Interviewer: What surface of the target does this nanobody cover?

Designer: A mostly helical patch of the ParE toxin from a Verrucomicrobiales parDE toxin-antitoxin system. It spans two helices and the loop between them, mixing hydrophobic and acidic side chains. All structures and binding outcomes here are computed, not measured.

Interviewer: The target sequence is: MAFEVITHPEVLEELDEAMTYLQGRSLWSAERLLGEYDSHIAKITASPSGYHFVYREYRRINLKRFSYHVIYRVRDTSIYVIALAHDKRHPDYWKHHIQDEEQG

The starting nanobody is: QVQLVESGGGLVQAGGSLRLSCAASGSISSLDAVGWYRQAPGKERELVAAIFKILSFIYYADSVKGRFTISRDNAKNTVYLQMNSLKPEDTAVYYCAALRVKRGILYWGQGTQVTVSS

Backbone model:
């Protein structure tokens, strides 16, 4: 069964922020971050329930080569990607993302 | 082999606009990323804008956000950099670059000079 991936708009901003922080003005480093992000989304779709819960129904997967992690949840056949967070960022910052989702 | 040919550089007054073009041999859809670097005399080459295949993601350096727009025309195999509100600090040689990940290769154009006068 194929899962649909739905990405919170803030994740695109967080990718941009990570690129600015990490890039060193290089197409290679930006491509590597995007590639690692995309490969981890693929890991989630292959095993949606395979990663640990961190808050309610939300799960976390750590990127391998960057100090970032993806926060997501699964409902029915959809995967909702909520945040791309730096490992040292305040652990609750992304919960504002889920307040919007739960209300709308 | 991918060849990149830049055009559109020149002399312009501060506040003016220029549009750079980067024509690629073959299909630009086969490239993992295409972008523009610039290098001013005595400075390191810096990435100013890029389009990535993954997520159709677009990157801009902070120094050009809101003033520069990168776009592509797949039918013409061309990537554009629209540069508005130009400042003397934007004076540099602008290089088109393209990335093909499978080959581990970064392709470069020959560069086009942009000069912004006060």
């Amino acid at each position: 069964m194929a899962f649909e991936v739905i990405t919170h708009p803030e994740v695109l901003e967080e990718l941009d922020e990570a690129m600015t922080y990490l890039q060193g003005r290089s197409l290679w480093s930006a491509e590597r971050l995007l590639g690692e992000y995309d490969s981890h989304i693929a890991k989630i779709t292959a095993s949606p329930s395979g990663y640990h819960f961190v808050y309610r129904e939300y799960r976390r997967i750590n990127l391998k080569r960057f100090s970032y992690h993806v926060i997501y949840r699964v409902r029915d056949t959809s995967i909702y990607v909520i945040a791309l967070a730096h490992d040292k960022r305040h652990p609750d910052y992304w919960k504002h993302h889920i307040q919007d989702e739960e209300q709308g | 082999q991918v060849q990149l040919v830049e055009s559109g550089g020149g002399l312009v007054q501060a506040g003016g606009s220029l549009r750079l073009s980067c024509a690629a041999s073959g299909s630009i859809s086969s490239l993992d990323a295409v972008g523009w670097y610039r290098q001013a005399p005595g400075k390191e080459r810096e990435l100013v804008a890029a389009i990535f295949k993954i997520l159709s993601f677009i990157y801009y350096a902070d120094s050009v956000k809101g003033r520069f727009t990168i776009s592509r025309d797949n039918a013409k195999n061309t990537v554009y950099l629209q540069m508005n509100s130009l400042k003397p600090e934007d004076t540099a040689v602008y290089y088109c670059a393209a990335l093909r990940v499978k080959r581990g290769i970064l392709y470069w154009g020959q560069g086009t000079q942009v000069t912004v006068s006060s």

Numbering runs sequentially along each chain, without an antibody scheme. Each round alters the best design so far, the parent, and substitutions are always in the binder. Where does Leu99→Ser land relative to the parent?

Designer: Far below it, in the prediction. Leu99, in CDR3, rests against the target's Leu27, Trp28 and Glu31. Small, polar serine probably cannot replace that hydrophobic contact, and no reliable complex emerges.

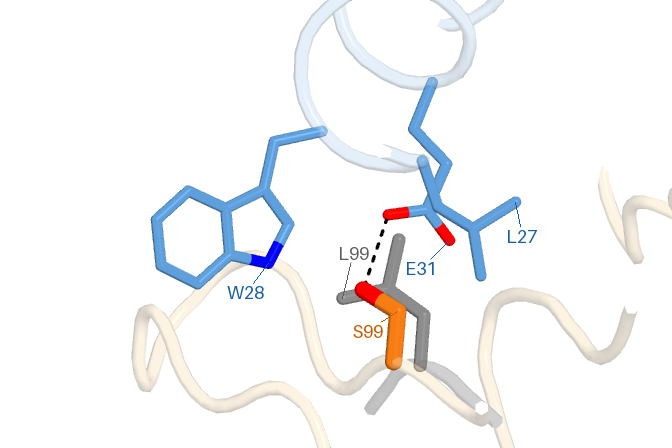
Leu99→Ser near target Leu27, Trp28 and Glu31, with the old side chain gray, the new one orange and target residues blue. In every panel, a dashed line is a polar contact in that particular model; the text follows the consensus of the predictions, so the two can differ.

Interviewer: Do Ser56→Asn and Tyr59→Arg, in CDR2, bring about stronger predicted binding?

Designer: Yes, stronger binding results. Tyr59 simply lies against the target's Met19. Arginine keeps that contact, forms a salt bridge with Asp16, and hydrogen-bonds to Thr20 and the backbone of Asp16 and Gly24. The binder's Leu55 also gains target Leu12. Position 56 has no steady contact either way, so arginine is the likelier cause, though this round cannot separate them. The pair becomes the new parent.

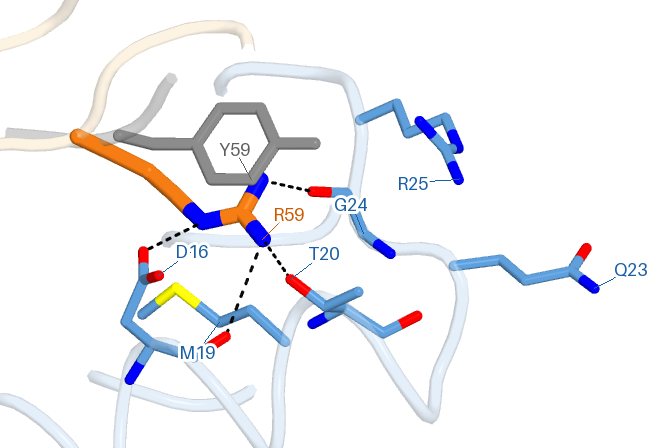
Tyr59→Arg among target Asp16, Met19, Thr20 and Gly24.

Interviewer: What is the predicted effect of Leu55→Phe on binding?

Designer: Negative, and strongly so. Leu55, in CDR2, touches the target's Leu12 and Tyr37. With phenylalanine the binder finds no dependable placement, perhaps because a rigid ring is too bulky there.

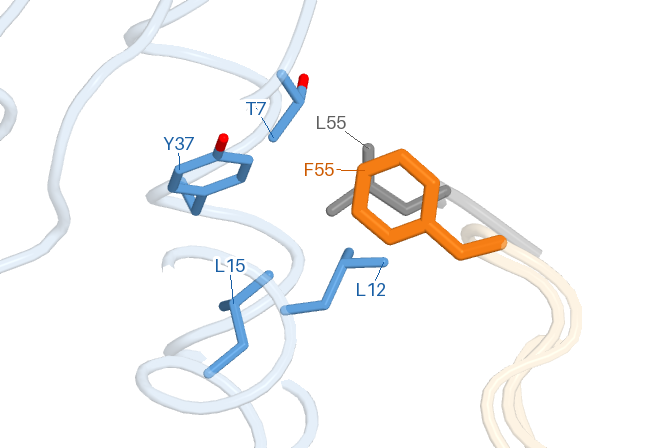
Leu55→Phe beside target Leu12 and Tyr37.

Interviewer: Do Leu99→Tyr and Val101→Phe, in CDR3, strengthen modelled binding?

Designer: No, it gets much weaker, with no convincing complex. Both original residues lean on the target's Glu31, Leu99 also on Leu27 and Trp28. Two aromatic rings may crowd that area, but neither can be blamed individually.

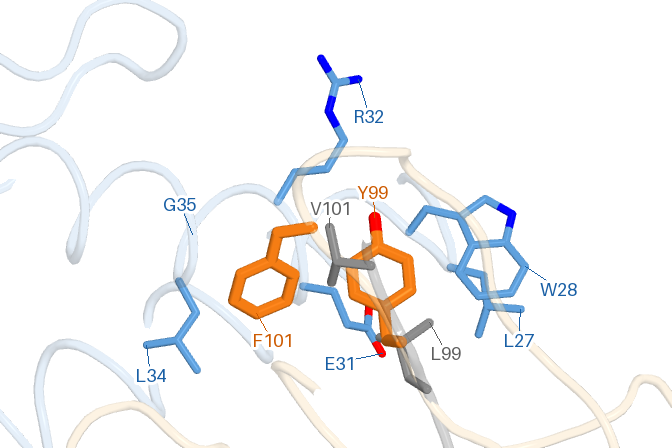
Leu99→Tyr and Val101→Phe around target Leu27, Trp28 and Glu31.

Interviewer: Do Leu55→Ile and Arg59→Lys give better predicted affinity than the parent has?

Designer: No, far poorer, and the binding arrangement becomes uncertain. Lysine keeps the charge but lacks arginine's branched set of hydrogen-bond donors, while isoleucine reshapes the side chain facing target Leu12 and Tyr37. Either could be responsible.

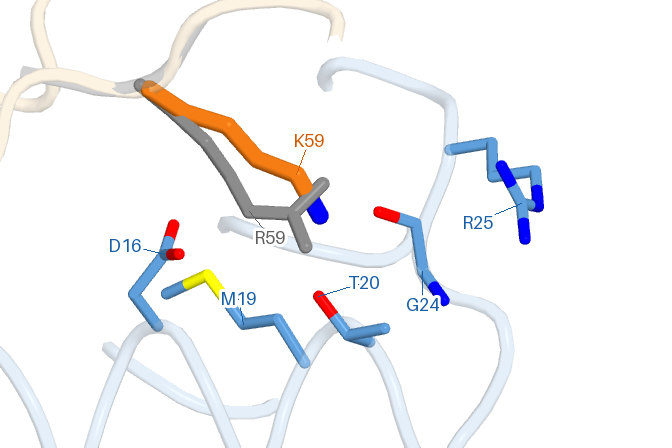
Arg59→Lys near target Asp16, Thr20 and Gly24, with the variant laid onto the parent's pose.

Interviewer: If the Arg59→Tyr variant were made, would it lose grip on the target?

Designer: Yes, its grip is expected to loosen. Tyrosine touches target Asp16 but loses arginine's salt bridge, hydrogen bonds and Met19 contact. The binder's Asp62 now sits near the like-charged Asp16, and Leu55 loses target Leu12. Since Asn56 is still present, this isolates a benefit from Arg59, which stays.

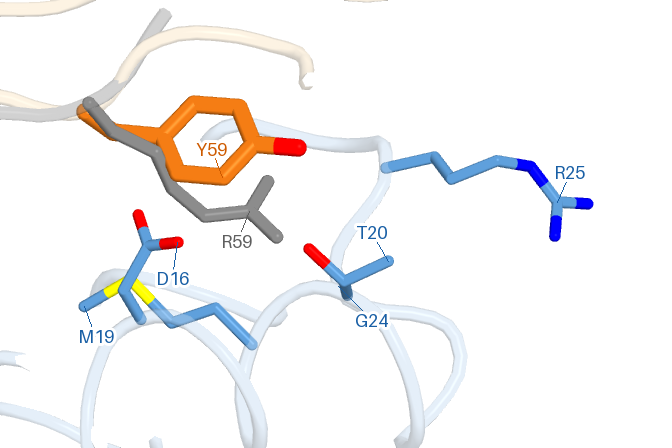
Arg59→Tyr beside target Asp16, Met19 and Thr20.

Interviewer: Where does Phe52→Tyr rank against the parent?

Designer: Far below it, with no credible predicted complex. Phe52, in CDR2, nestles among the target's Leu27, Ala30, Glu31 and Leu34. The added hydroxyl may lack room or a hydrogen-bond partner in that largely nonpolar spot.

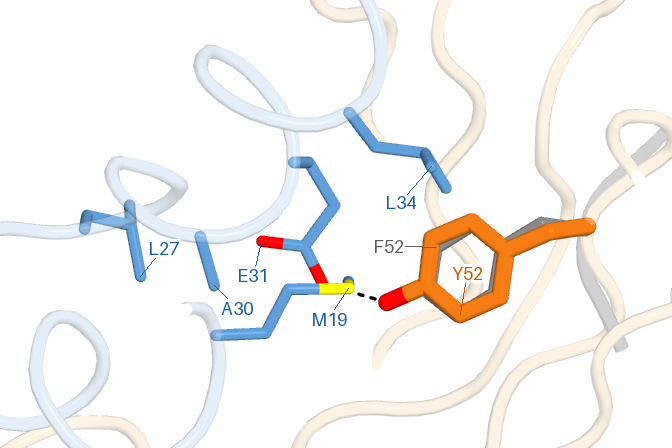
Phe52→Tyr among target Leu27, Ala30, Glu31 and Leu34.

Interviewer: Does Phe52→Ile bring about stronger computed binding?

Designer: No, binding weakens sharply, and the binder has no settled position. Isoleucine is hydrophobic, but it probably cannot span target Leu27 to Leu34 as the flat ring does.

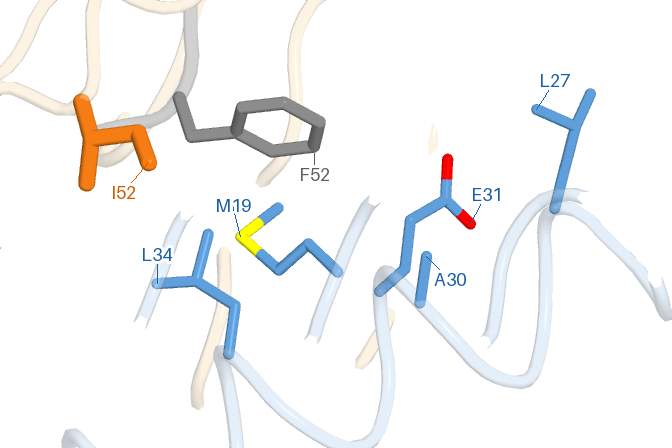
Phe52→Ile facing target Leu27, Ala30 and Leu34.

Interviewer: What is the predicted effect of Asp32→Leu with Phe52→Glu?

Designer: Negative, by a wide margin, with no reliable complex. Replacing Asp32, in CDR1, removes a negative charge near the target's Glu31, but Glu52 introduces another and sacrifices the ring's packing. That seems costly, though the substitutions' effects are entangled.

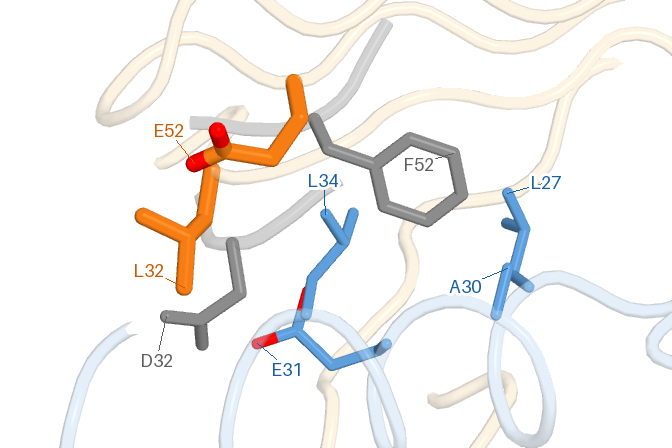
Phe52→Glu and Asp32→Leu near target Glu31 and Leu34, superimposed on the parent's pose.

Interviewer: Do Ala33→Tyr and Ile54→Leu strengthen binding in the model?

Designer: No, it gets far weaker, and the placement is doubtful. Ala33, in CDR1, only grazes target Leu27, while Ile54, in CDR2, sits against Leu34 and Asp38. Tyrosine could be too large, or leucine the wrong shape.

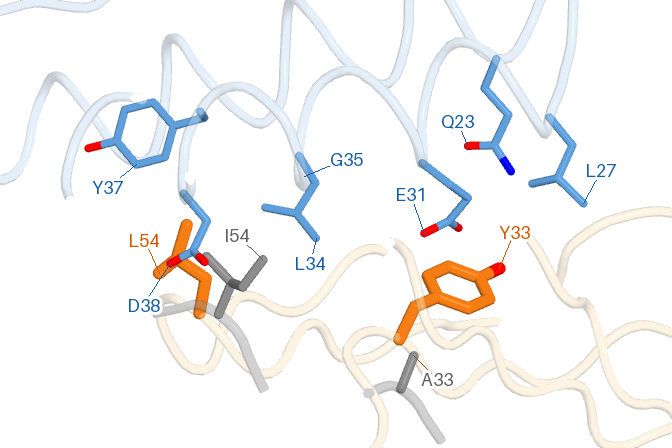
Ile54→Leu and Ala33→Tyr near target Leu27, Leu34 and Asp38.

Interviewer: Does Asp32→Ile alone give better predicted affinity?

Designer: No, much poorer. Removing the like charge near target Glu31 sounds helpful, yet no trustworthy complex forms. The contacts don't explain this; aspartate might support the binder's own loop shape.

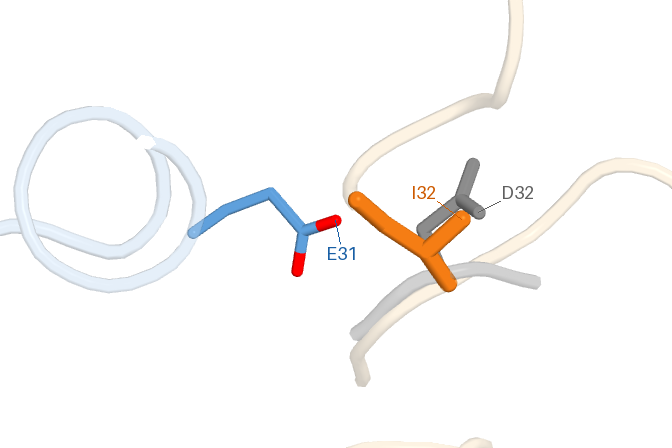
Asp32→Ile near target Glu31, overlaid on the parent's pose.

Interviewer: Would a variant with Asp32→Phe and Leu55→Phe lose grip?

Designer: Yes, its predicted grip loosens greatly, leaving no clear binding arrangement. Phe55 already has that effect alone, possibly by crowding target Leu12 and Tyr37. All this shows about Phe32 is that it offers no rescue.

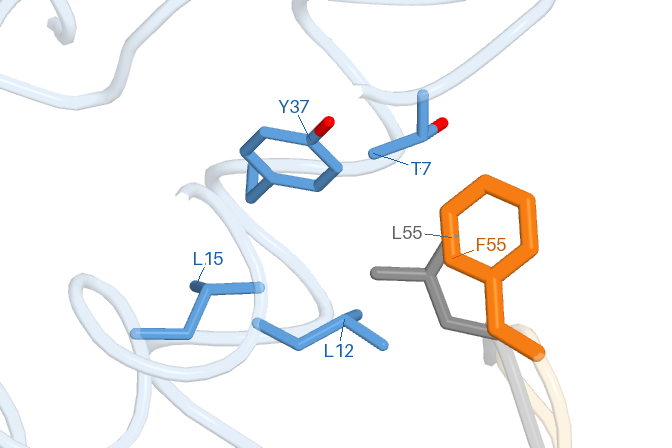
Leu55→Phe near target Leu12 and Tyr37, with the variant placed in the parent's pose.

Interviewer: Where does Ile54→Phe land relative to the parent?

Designer: Far below it in the prediction, without a dependable complex. Isoleucine's compact, branched shape may fit against target Leu34 and Asp38 in a way the longer aromatic side chain cannot.

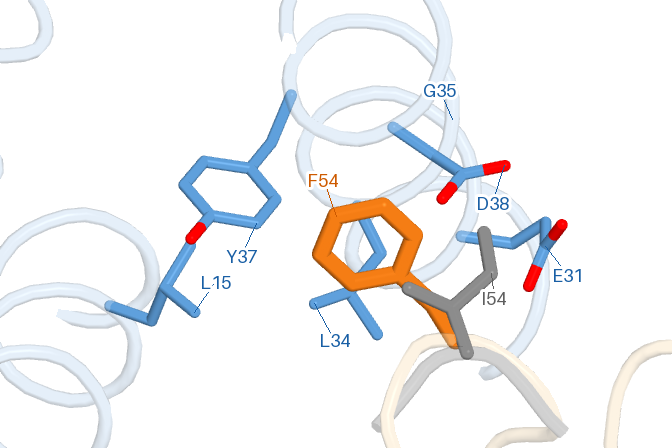
Ile54→Phe beside target Leu34 and Asp38, superimposed on the parent's pose.

Interviewer: Do Phe57→Asn and Val101→Ile bring about stronger predicted binding?

Designer: No, binding weakens greatly, and no convincing placement remains. Phe57, in CDR2, covers the target's Leu12, Leu15, Asp16, Met19 and Leu34, a mostly greasy patch that asparagine should fill poorly. The share due to Ile101, replacing a contact with target Glu31, is unknown.

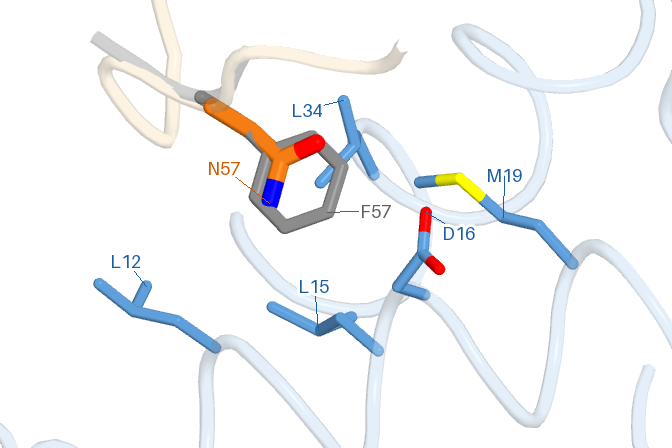
Phe57→Asn facing target Leu12, Leu15, Met19 and Leu34, overlaid on the parent's pose.

Interviewer: How does Leu99→Ile affect computed binding?

Designer: Negatively, and heavily so. Isoleucine still touches target Leu27, Trp28 and Glu31, but contacts shift elsewhere. The binder's framework Leu47 loses Arg25 and Leu27, and its Leu55 loses Leu12, while Phe52 gains Met19. The different branching may nudge the whole binder into a poorer fit.

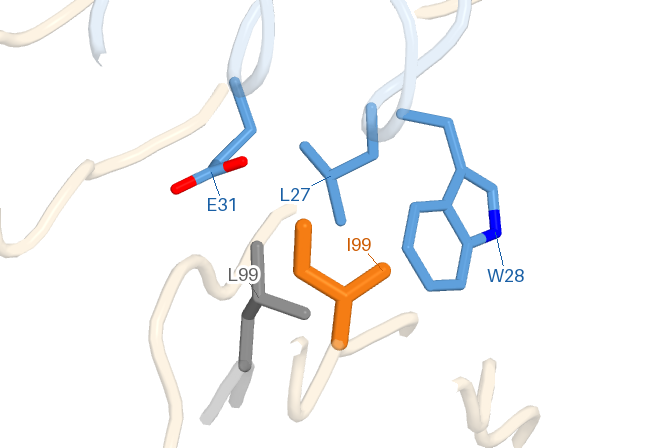
Leu99→Ile against target Leu27, Trp28 and Glu31.

Interviewer: Does Phe52→Leu strengthen predicted binding?

Designer: No, it gets much weaker, with no reliable complex. Given the tyrosine and isoleucine results, the site between target Leu27 and Leu34 seems to need phenylalanine's particular shape, beyond mere hydrophobicity.

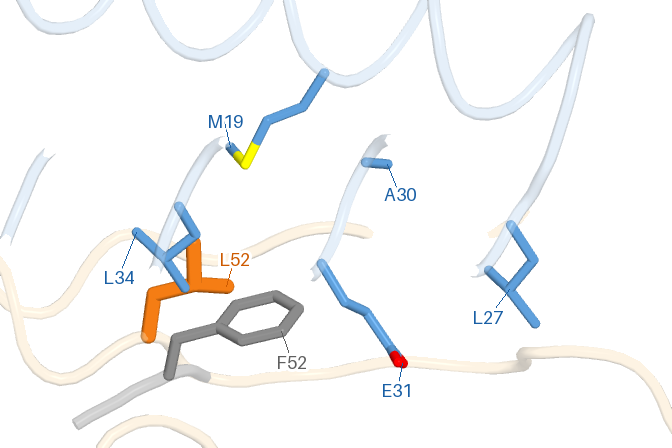
Phe52→Leu among target Leu27, Ala30, Glu31 and Leu34.

Interviewer: Do Ile54→Phe and Leu99→Val give better expected affinity?

Designer: No, far poorer, and the binder's position is unresolved. Phe54 alone already disrupts the modelled complex. Valine shortens the side chain reaching toward target Leu27 and Trp28, but its own effect is hidden.

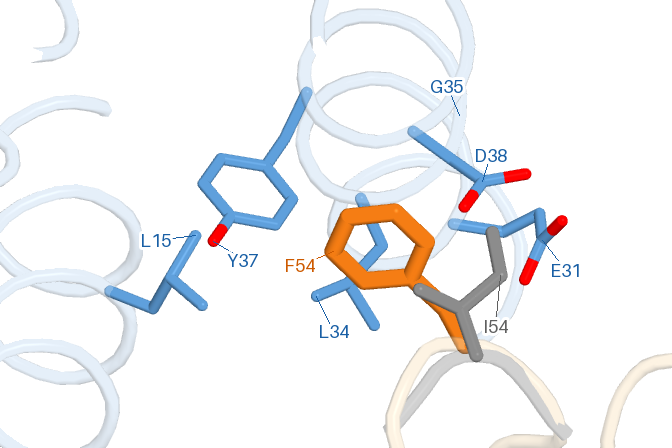
Ile54→Phe near target Leu34 and Asp38, with the variant laid onto the parent's pose.

Interviewer: If the Gly104→Asn variant were made, would it lose grip?

Designer: No, its grip is predicted to tighten. Gly104, in CDR3, scarcely reaches the target's Trp28, whereas asparagine supplies a side chain that lies against it. That added contact plausibly explains the gain, although the binder's Arg59 loses its hydrogen bond to target Thr20. This variant becomes the parent.

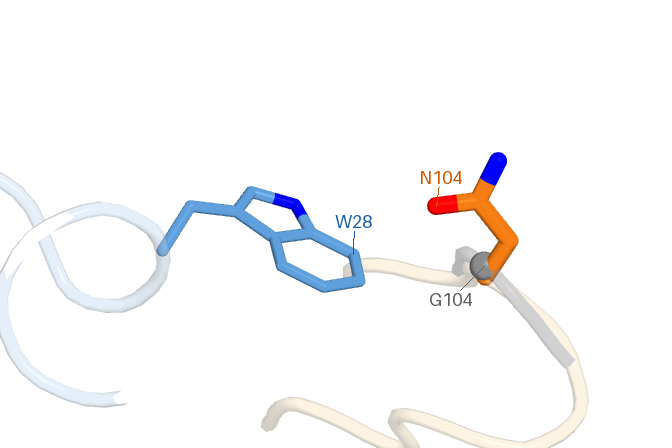
Gly104→Asn beside target Trp28.

Interviewer: Where does Phe57→His land relative to that parent?

Designer: Far below it, as computed. Histidine keeps target Asp16, Met19 and Leu34 but loses Leu12 and Leu15. Arg59 regains its bond to target Thr20, without making up the difference. The smaller, more polar ring apparently covers this hydrophobic patch too poorly.

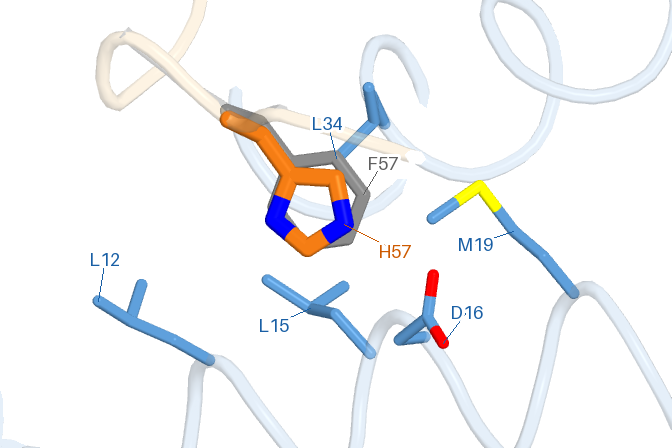
Phe57→His among target Leu12, Leu15, Asp16, Met19 and Leu34.

Interviewer: Which design is best overall?

Designer: The one carrying Ser56→Asn, Tyr59→Arg and Gly104→Asn. Its predicted binding is far better than the starting nanobody's, and its interface is modelled with confidence.

Its sequence is: QVQLVESGGGLVQAGGSLRLSCAASGSISSLDAVGWYRQAPGKERELVAAIFKILNFIRYADSVKGRFTISRDNAKNTVYLQMNSLKPEDTAVYYCAALRVKRNILYWGQGTQVTVSS

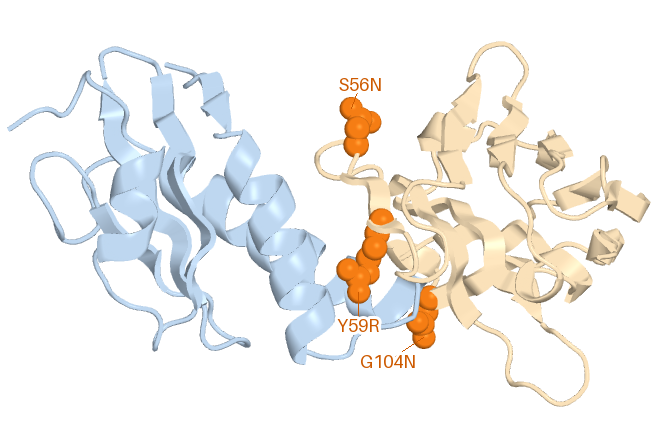
The final complex, with the target pale blue, the binder pale orange and the side chains that differ from the start as orange spheres.

Interviewer: So what does this target want from a binder?

Designer: The predictions favor a closely fitted hydrophobic core. In the binder, that means Phe52 between target Leu27 and Leu34, Phe57 over Leu12, Leu15 and Met19, and Leu99 against Leu27 and Trp28, flanked by the aliphatic Ile54 and Leu55.

Around that core, they favor arginine at 59, pairing with target Asp16 and bonding to nearby backbone, and asparagine at 104 against Trp28. The framework contributes contacts too, though none is varied here: binder Tyr37 and Leu47 meet target Leu27, and Lys65 forms a salt bridge with Asp16.

They argue against phenylalanine at 54 or 55, smaller polar residues at 57 or 99, and even conservative swaps at 52 or 99. Asp32 is best kept despite its acidic neighbor on the target, since every variant with a hydrophobic replacement fares far worse. The predicted gains come from adding contacts at the rim while leaving the core intact.